# Design review: a nanobody against the SufBD family protein PH0883

Target, the iron-sulfur cluster assembly SufBD family protein PH0883 from Pyrococcus horikoshii: MLLNGEDGSMTIKINHVKEYEALVEIYKKEGLDTSLFGNRIAAIIISGDKIIGLNSVPGVKIRGEEVENGVKADIEIADNVKLPFPIHLCTGYLRSEGYQKVIFNIKIGKNSIVKFTSHCIFPYAKDFSHEALTSIKVGENSWVSYEDEHIHGEGVRMISKTEIELNKNARYTGKFSLTKHRAKELKLEMIANLGERSVLELESKVKAVKDDSVEVREVAYLKGAYSRANLKSTVIAFDEARANVVNEAYGFGDYAKGHVECHEIVKGNADVQTVPLLRVKNDKAELTHEASIGRINEAQLMQLMAKGLTDEEATELIIRGLLGEY

Starting nanobody (VHH): EVQLVESGGGLVQPGGSLTLSCAASGFTFSSYALAWYRQAPGKKRELVAGITSGGSTVYMDSVKGRFTISRDNAKNSVYLQMNSLRAEDTAVYYCAALLWPSGSYRYWGQGTLVTVSS

Backbone model:
Amino acid sequence: MLLNGEDGSMTIKINHVKEYEALVEIYKKEGLDTSLFGNRIAAIIISGDKIIGLNSVPGVKIRGEEVENGVKADIEIADNVKLPFPIHLCTGYLRSEGYQKVIFNIKIGKNSIVKFTSHCIFPYAKDFSHEALTSIKVGENSWVSYEDEHIHGEGVRMISKTEIELNKNARYTGKFSLTKHRAKELKLEMIANLGERSVLELESKVKAVKDDSVEVREVAYLKGAYSRANLKSTVIAFDEARANVVNEAYGFGDYAKGHVECHEIVKGNADVQTVPLLRVKNDKAELTHEASIGRINEAQLMQLMAKGLTDEEATELIIRGLLGEY
Amino acid sequence: EVQLVESGGGLVQPGGSLTLSCAASGFTFSSYALAWYRQAPGKKRELVAGITSGGSTVYMDSVKGRFTISRDNAKNSVYLQMNSLRAEDTAVYYCAALLWPSGSYRYWGQGTLVTVSS
């Protein structure tokens, strides 16, 4: 069944009001922005395999299809669209067990500026598998930002694959964060193809604890002349957690410039492996790599707490110090 | 299952001494930091003394020189020797294990009441 939003209003299926309200309450409890559910926000709201909310605005068309165990959505932004507010992608699963597959096909036209705010909301998950496939094609001279913050229960197995294609002068900034909730099993793969003078900035932050298993692969193909990429991965790994991070950059275009950063904060028996793969295929291309590994000092943590900081405040201060973020 | 059991609290006169004990089970004791916290009525819970897995100690300013934290890894126990007790030391004292490296994971005992009064 295909569902299309109408311009200027959010379409909510009457028999899903309770699920919709539950998602809004989770946003409130977790401190996420509830204005994303407003009438002027282009959005698709998914719960399980159902589209429970859908809204298009001038310049943005969202078309959704409910499929077995999930949703497939096409999102098109017209040429010359400059949105003052984000496009909202909400993917919910409010049961404790099951499987969900979501496919997003996103196409941005020329000369457009848009922001996506994406949230995956799985707060009660104890035995849940989530598969996400995302294709993003950015037209010439367009600037896209995509922020993705997740709310997970204790038993999520997630595979996320994203392909990004940047046309001439296009810019893409992407952020992924899963640091306040359990990762458990997480596989992230992002592959980007960069055209002439295009710019890619990707940042991922993941905290792995207990017996969590995390795999991150970020790949930039700098095909166009003067293309530029910055890939930043931050992994915080405690306990017995395992993390494997592979950041790849391939310099094909004249004057292509790529930079890969890997930052690790480790304590206990956690096993973090980072692998930079830099291949310069053009003698006028420049690829660089930076890595850091920090360990948390227990005595320093306790000294801060003895001075009145909470455990959370002291931990955050030490982590920010190790990452150079003040 | 992690368990922390405090003992040794009671009523004592100002200037007196008490030794608090905490017996721990359910984790590899020698690998973790231990701490004593206290909470007086109407006050926030505060860290009194801590001891790292390697034996380094820290103290809040108001108890430094009067209290001594120690641990016995063979007995899975942590102790707080409290000397020169003052009325302001009256509180429920809690043993805590910092199940680092998870940062946020912490286990508490049920607490033992220390009352310093004439």

The site combines a helical surface of the target with neighbouring loops. The helical part carries hydrophobic A299, L301, M302, M305 and A306, polar Q303, and charged E298, K307, D311 and E312. Beside it lie K267, on a strand, and loop residues D239, E240, G268, N269, I296 and N297.

Numbering is sequential along each chain and follows no antibody scheme. Positions named here belong to the binder up to 118 and to the target above 200. All structures and outcomes are computed, and none rests on a binding measurement. Each variant is compared with the parent sequence, the best design at that point.

## The CDR3 loop

The starting nanobody has no reliable modelled position on the target. W100F, in CDR3, leaves computed binding just as poor. The mutation keeps an aromatic ring while reducing its size, but neither version docks clearly enough to assign contacts, and W100 stays.

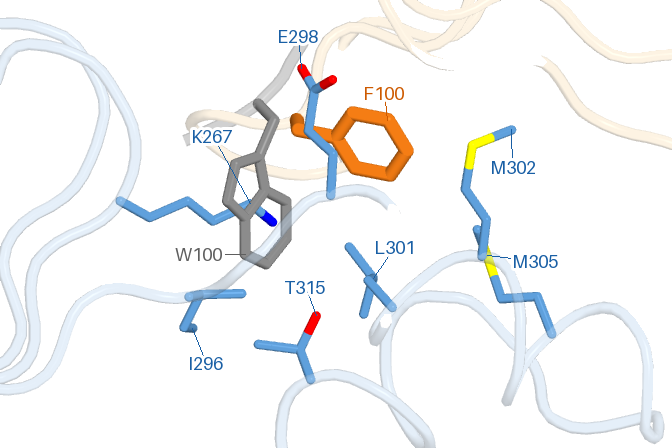
W100F, with the old side chain in gray, the new one in orange and target residues, including K267, I296, E298 and L301, in blue. The close-ups each come from a single predicted structure, whose polar contacts are dashed; the text goes by what most predictions agree on, which may be fewer bonds.

S104N, further along CDR3, makes no difference to the poor prediction. An amide offers different hydrogen bonds from a hydroxyl, yet the placement remains uncertain and the mutation is dropped.

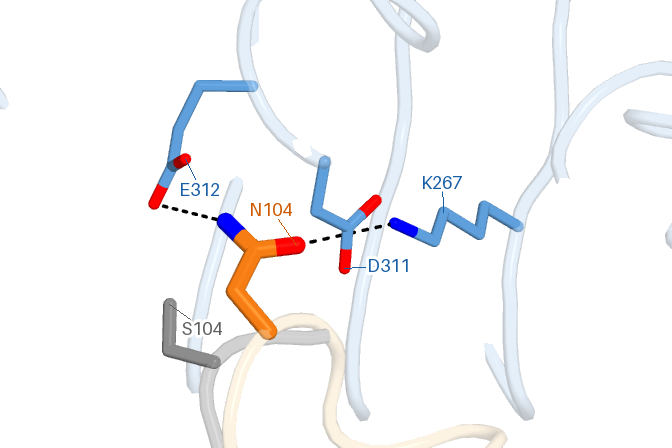
S104N near target K267, D311 and E312, with the old binder overlaid on the new pose.

With W100D, computed binding is again unchanged. Exchanging the large ring for a short acidic side chain yields no dependable interface, so the starting design remains the parent sequence.

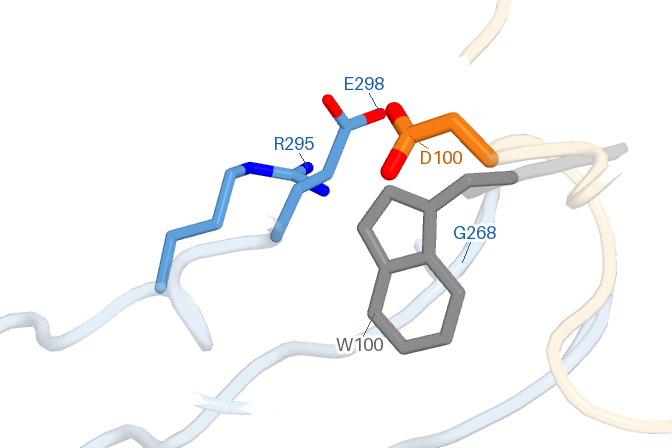
W100D near target G268, R295 and E298, with the old binder overlaid on the new pose.

Combining A35G in CDR1 with P101Y and S102R in CDR3 is predicted to be neither helpful nor harmful. The loop loses a rigid proline and gains an aromatic ring and a positive charge, but the binder still does not settle on the target. The variant is set aside.

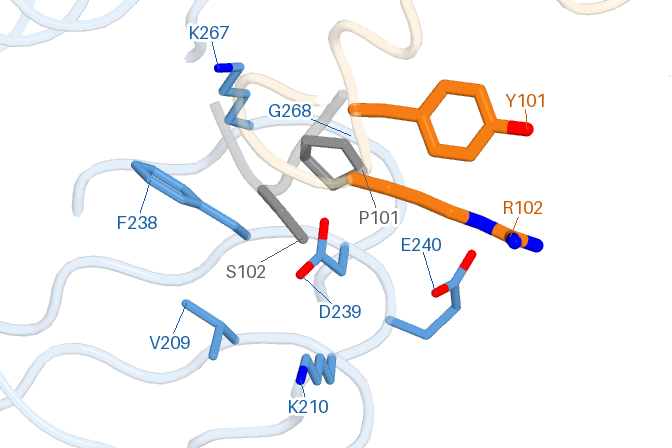
P101Y and S102R with target residues including F238, D239, E240 and K267.

## The helical face and adjoining loops

A35G together with S53R in CDR2 and Y105W in CDR3 is predicted to be advantageous. A defined pose appears, in which R53 lies against target E298 and forms a salt bridge with it, while W105 rests on M302 and M305. Flexible methionines can mould around a broad indole ring, which plausibly helps anchor the binder. G35 has no consistent contact. No single mutation can be credited, and all three enter the parent sequence.

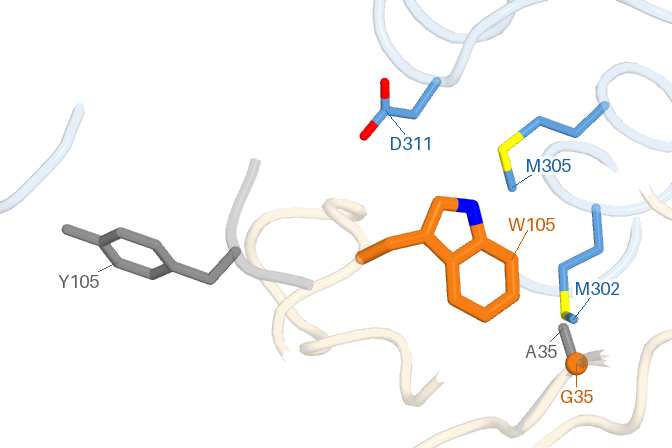
Y105W and A35G with target M302, M305 and D311, the old binder overlaid on the new pose.

The next variant combines the reversion R53S with L98K, P101Y, S102R and R106D in CDR3, and computed binding goes up. S53 replaces the salt bridge to E298 with hydrogen bonding, partly through backbone. Position 98 gives up leucine packing on M302 for a lysine salt bridge to D311. Where P101 meets only G268, Y101 also covers D239 and K267.

R102 loses the backbone hydrogen bond that S102 makes to K267 and only grazes the target, and position 106 has no lasting contact in either form. Binder V58 now meets A306. The new charge pair and broader aromatic contact are plausible sources of the gain, though neither is isolated here. All five mutations are carried forward.

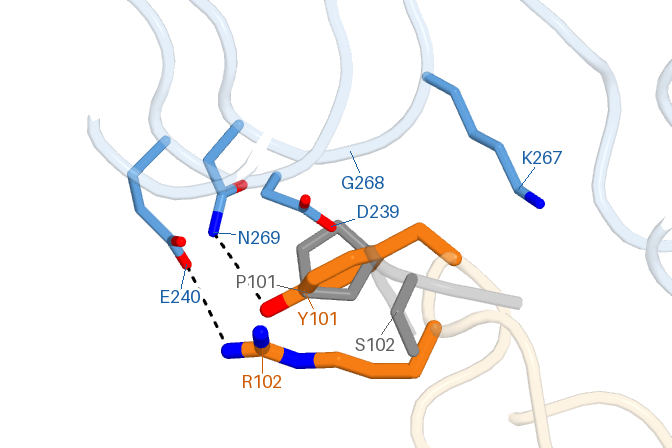
P101Y and S102R with target D239, E240, K267, G268 and N269.

## Around target E298 and M302

I51W, S53N and Y59K, all in CDR2, are predicted to be tolerated, with no clear gain. Positions 51 and 59 only skim the target before and after, and N53 keeps just the backbone hydrogen bond to E298. Binder T52, G54 and Y101 gain contacts with M302, E298 and N269 respectively, while A33 leaves M302 and V58 leaves A306. These changes may offset each other, and the parent sequence stands.

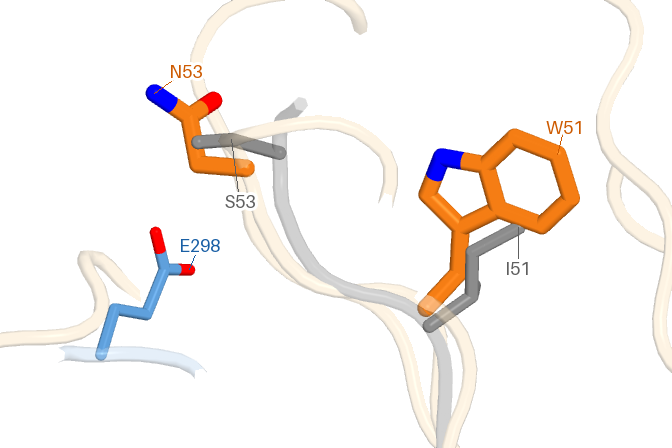
S53N and I51W with target E298.

A variant carrying A33T in CDR1, S56T in CDR2, K64E in the framework, and G103P and S104G in CDR3 is predicted to be helpful. T33 retains alanine's packing on M302 and adds a hydrogen bond to E298; threonine's methyl and hydroxyl seem suited to this boundary between nonpolar and charged surface. T56 sits against A299, which S56 scarcely reaches.

G104 gains a backbone hydrogen bond to D311, P103 brushes D311 and E312, and position 64 stays out of contact. Packing of W100 on L301 and of Y101 on D239 is lost. The benefit belongs to the set, which becomes the parent sequence.

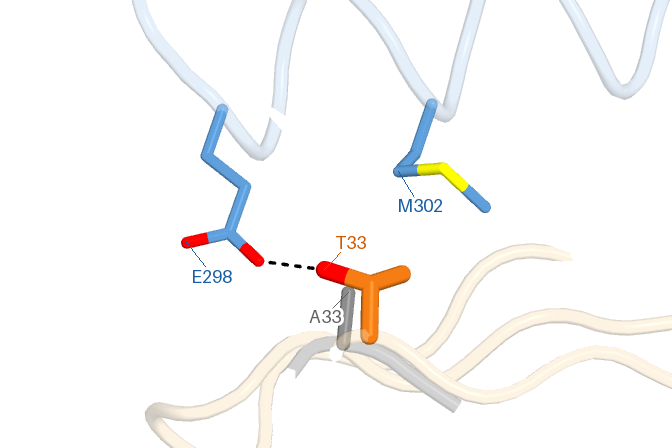
A33T with target E298 and M302.

T33S with S53R leaves computed binding about level. S33 holds the hydrogen bond to E298 but, lacking the methyl group, no longer packs against M302. R53 restores the salt bridge and packing with E298, and Y101 picks up D239 and a hydrogen bond to E240. The added contacts bring no net benefit, and the variant is not kept.

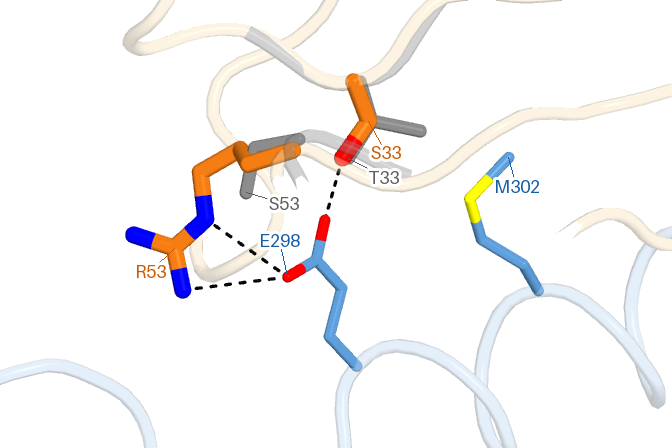
T33S and S53R with target E298 and M302.

S31K in CDR1, combined with T33A and S53R, is predicted to be harmless but no improvement. A33 makes the opposite trade to serine, keeping M302 and losing the hydrogen bond to E298. R53 again pairs with E298, and Y101 gains packing on D239 and a backbone hydrogen bond to K267. Position 31 has no stable partner either way. In both variants, a loss at 33 might cancel a gain at 53, or both effects might simply be small. The parent sequence is unchanged.

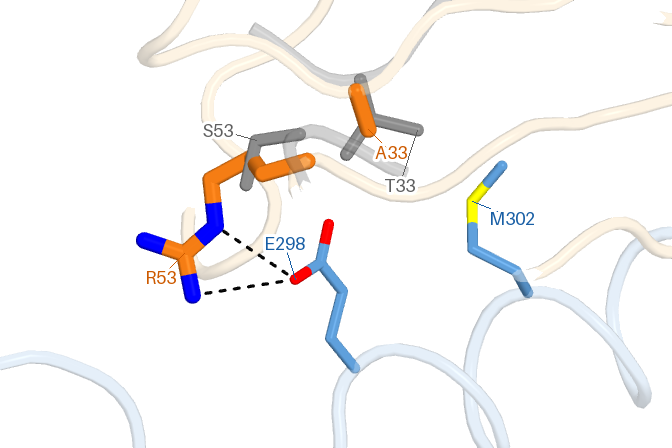
T33A and S53R with target E298 and M302.

T33Y, T52W, T56M and W100M, spread across all three CDRs, are predicted to be severely damaging. In the parent sequence, T33, T52 and W100 converge on E298, W100 also lies against K267 and I296, and T56 meets A299. The variant has no reliable pose. Larger replacements for the threonines may crowd the helix, and methionine may not substitute for the flat indole, but these causes cannot be separated. None of the mutations is retained.

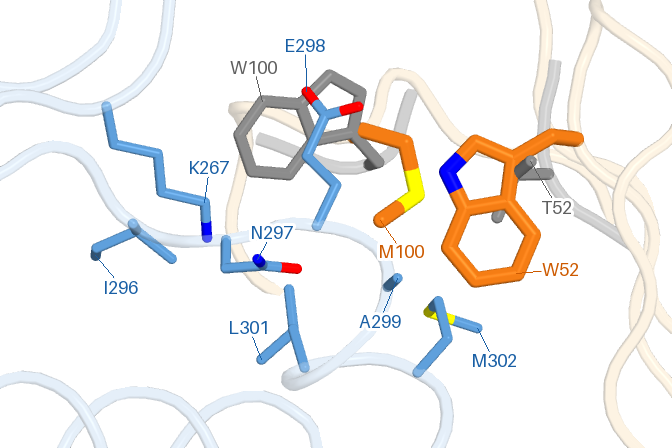
W100M and T52W with target residues including K267, I296, E298 and M302.

With G50V and T52K in CDR2 and W100L and R102N in CDR3, computed binding goes down sharply, and the variant is discarded. The defined pose is lost again. G50 and R102 have only glancing contacts in the parent sequence, with M302 and D311 respectively, whereas T52 and W100 are packed into the interface. Both collapses involve positions 52 and 100, suggesting that at least one matters, although valine could also lack room at 50.

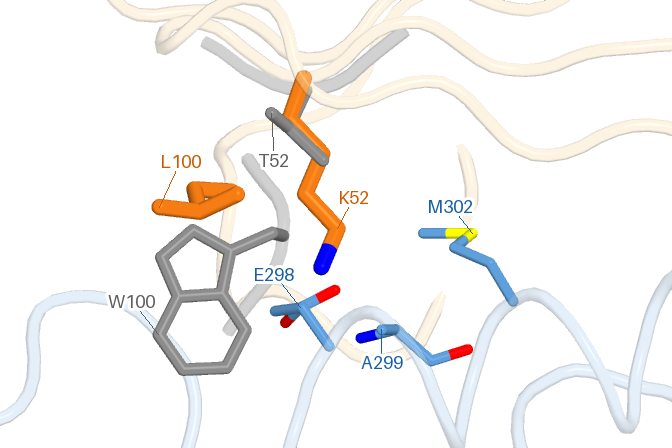
W100L and T52K with target E298, A299 and M302, the old binder overlaid on the new pose.

## The flanks at target Q303 and D239

S31K, S53R, T56Y and G104N together are predicted to be advantageous. Y56 keeps the contact with A299 and extends to Q303, using both packing and a hydrogen bond. R53 adds its salt bridge and packing with E298. Y101 gains packing on D239, a hydrogen bond to E240 and a backbone hydrogen bond to K267. Meanwhile N104 loses the backbone bond to D311, binder L47 leaves A306, and K31 has no regular partner.

S31K and S53R bring no gain in the earlier variant with T33A, so the difference may lie in Y56, N104 or the retention of T33. All four mutations join the parent sequence.

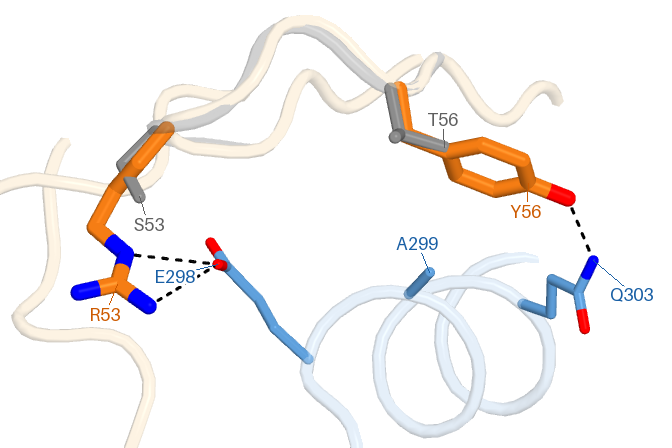
T56Y and S53R with target E298, A299 and Q303.

K31R, Y56T and R102K are predicted to be tolerated, with binding about the same. T56 gives up Q303, while K102 forms a salt bridge with D239, which arginine only brushes. Binder L47 regains A306, T52 meets A299, and position 31 remains unengaged. Either these gains compensate for the tyrosine or its Q303 contacts contribute little. The parent sequence is retained.

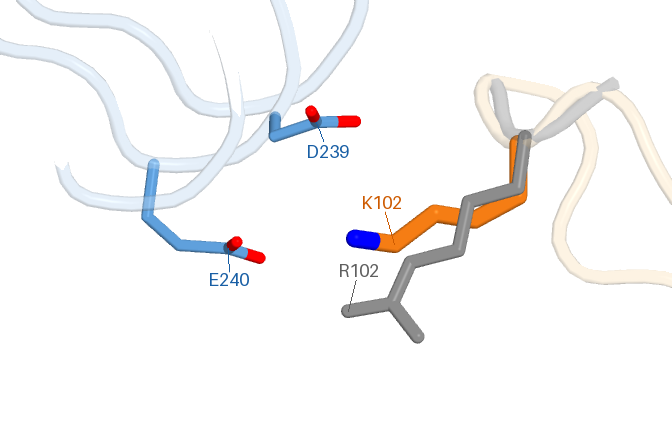
R102K with target D239 and E240.

The single CDR3 mutation Y101S is predicted to be harmful. Serine keeps the packing and backbone hydrogen bond with K267, but loses D239, G268 and the hydrogen bond to E240. Binder Y56 also disengages from Q303, and new packing of L47 on A306 and K98 on D311 does not make up the deficit. The tyrosine probably supplies the reach to span these target loops and may steady the wider pose. Y101 stays.

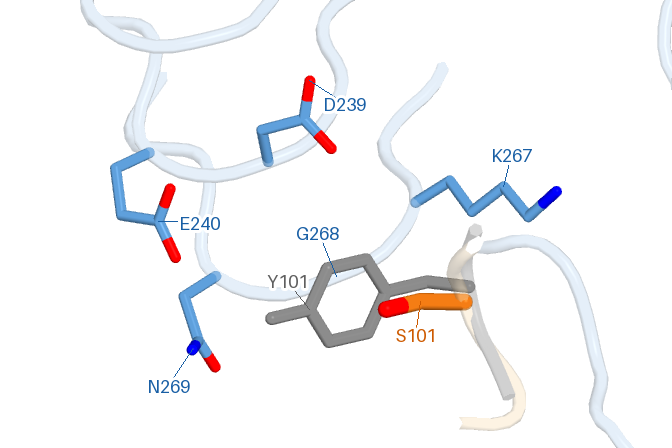
Y101S with target D239, E240, K267, G268 and N269.

## The whole interface

The best design is the parent sequence established by S31K, S53R, T56Y and G104N. Its computed binding is far better than that of the starting nanobody, although confidence in the modelled interface is only moderate.

Final sequence: EVQLVESGGGLVQPGGSLTLSCAASGFTFSKYTLGWYRQAPGKKRELVAGITRGGYTVYMDSVEGRFTISRDNAKNSVYLQMNSLRAEDTAVYYCAAKLWYRPNWDYWGQGTLVTVSS

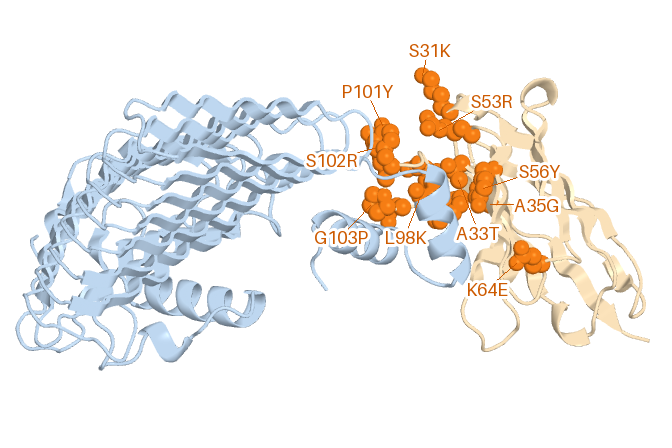
The final complex, with the target in pale blue, the binder in pale orange and side chains that differ from the start as orange spheres.

The predictions favor large aromatic side chains in CDR3: W100 against target K267, G268, I296, E298 and L301, Y101 across the D239 and G268 loops, and W105 on M302 and M305. Only Y101 has its value shown by a single mutation, and an early variant containing it fails to dock, so it appears to need the surrounding interface.

Around target E298, the favored arrangement is compact threonines at binder positions 33 and 52, with a polar partner at 53, arginine in the best design. L47, Y56 and V58 cover more of the helical face, and P103 rests against D311 and E312. Binder K98 pairs with target D311, and binder D61 with target K307. Threonine at 56 is a comparable alternative in the variant with R31 and K102, while positions 31, 64 and 106 make no lasting contact.

The predictions argue against shrinking Y101 to serine, and most strongly against combinations that enlarge T52 and nearby small residues while replacing W100 with a nonaromatic side chain.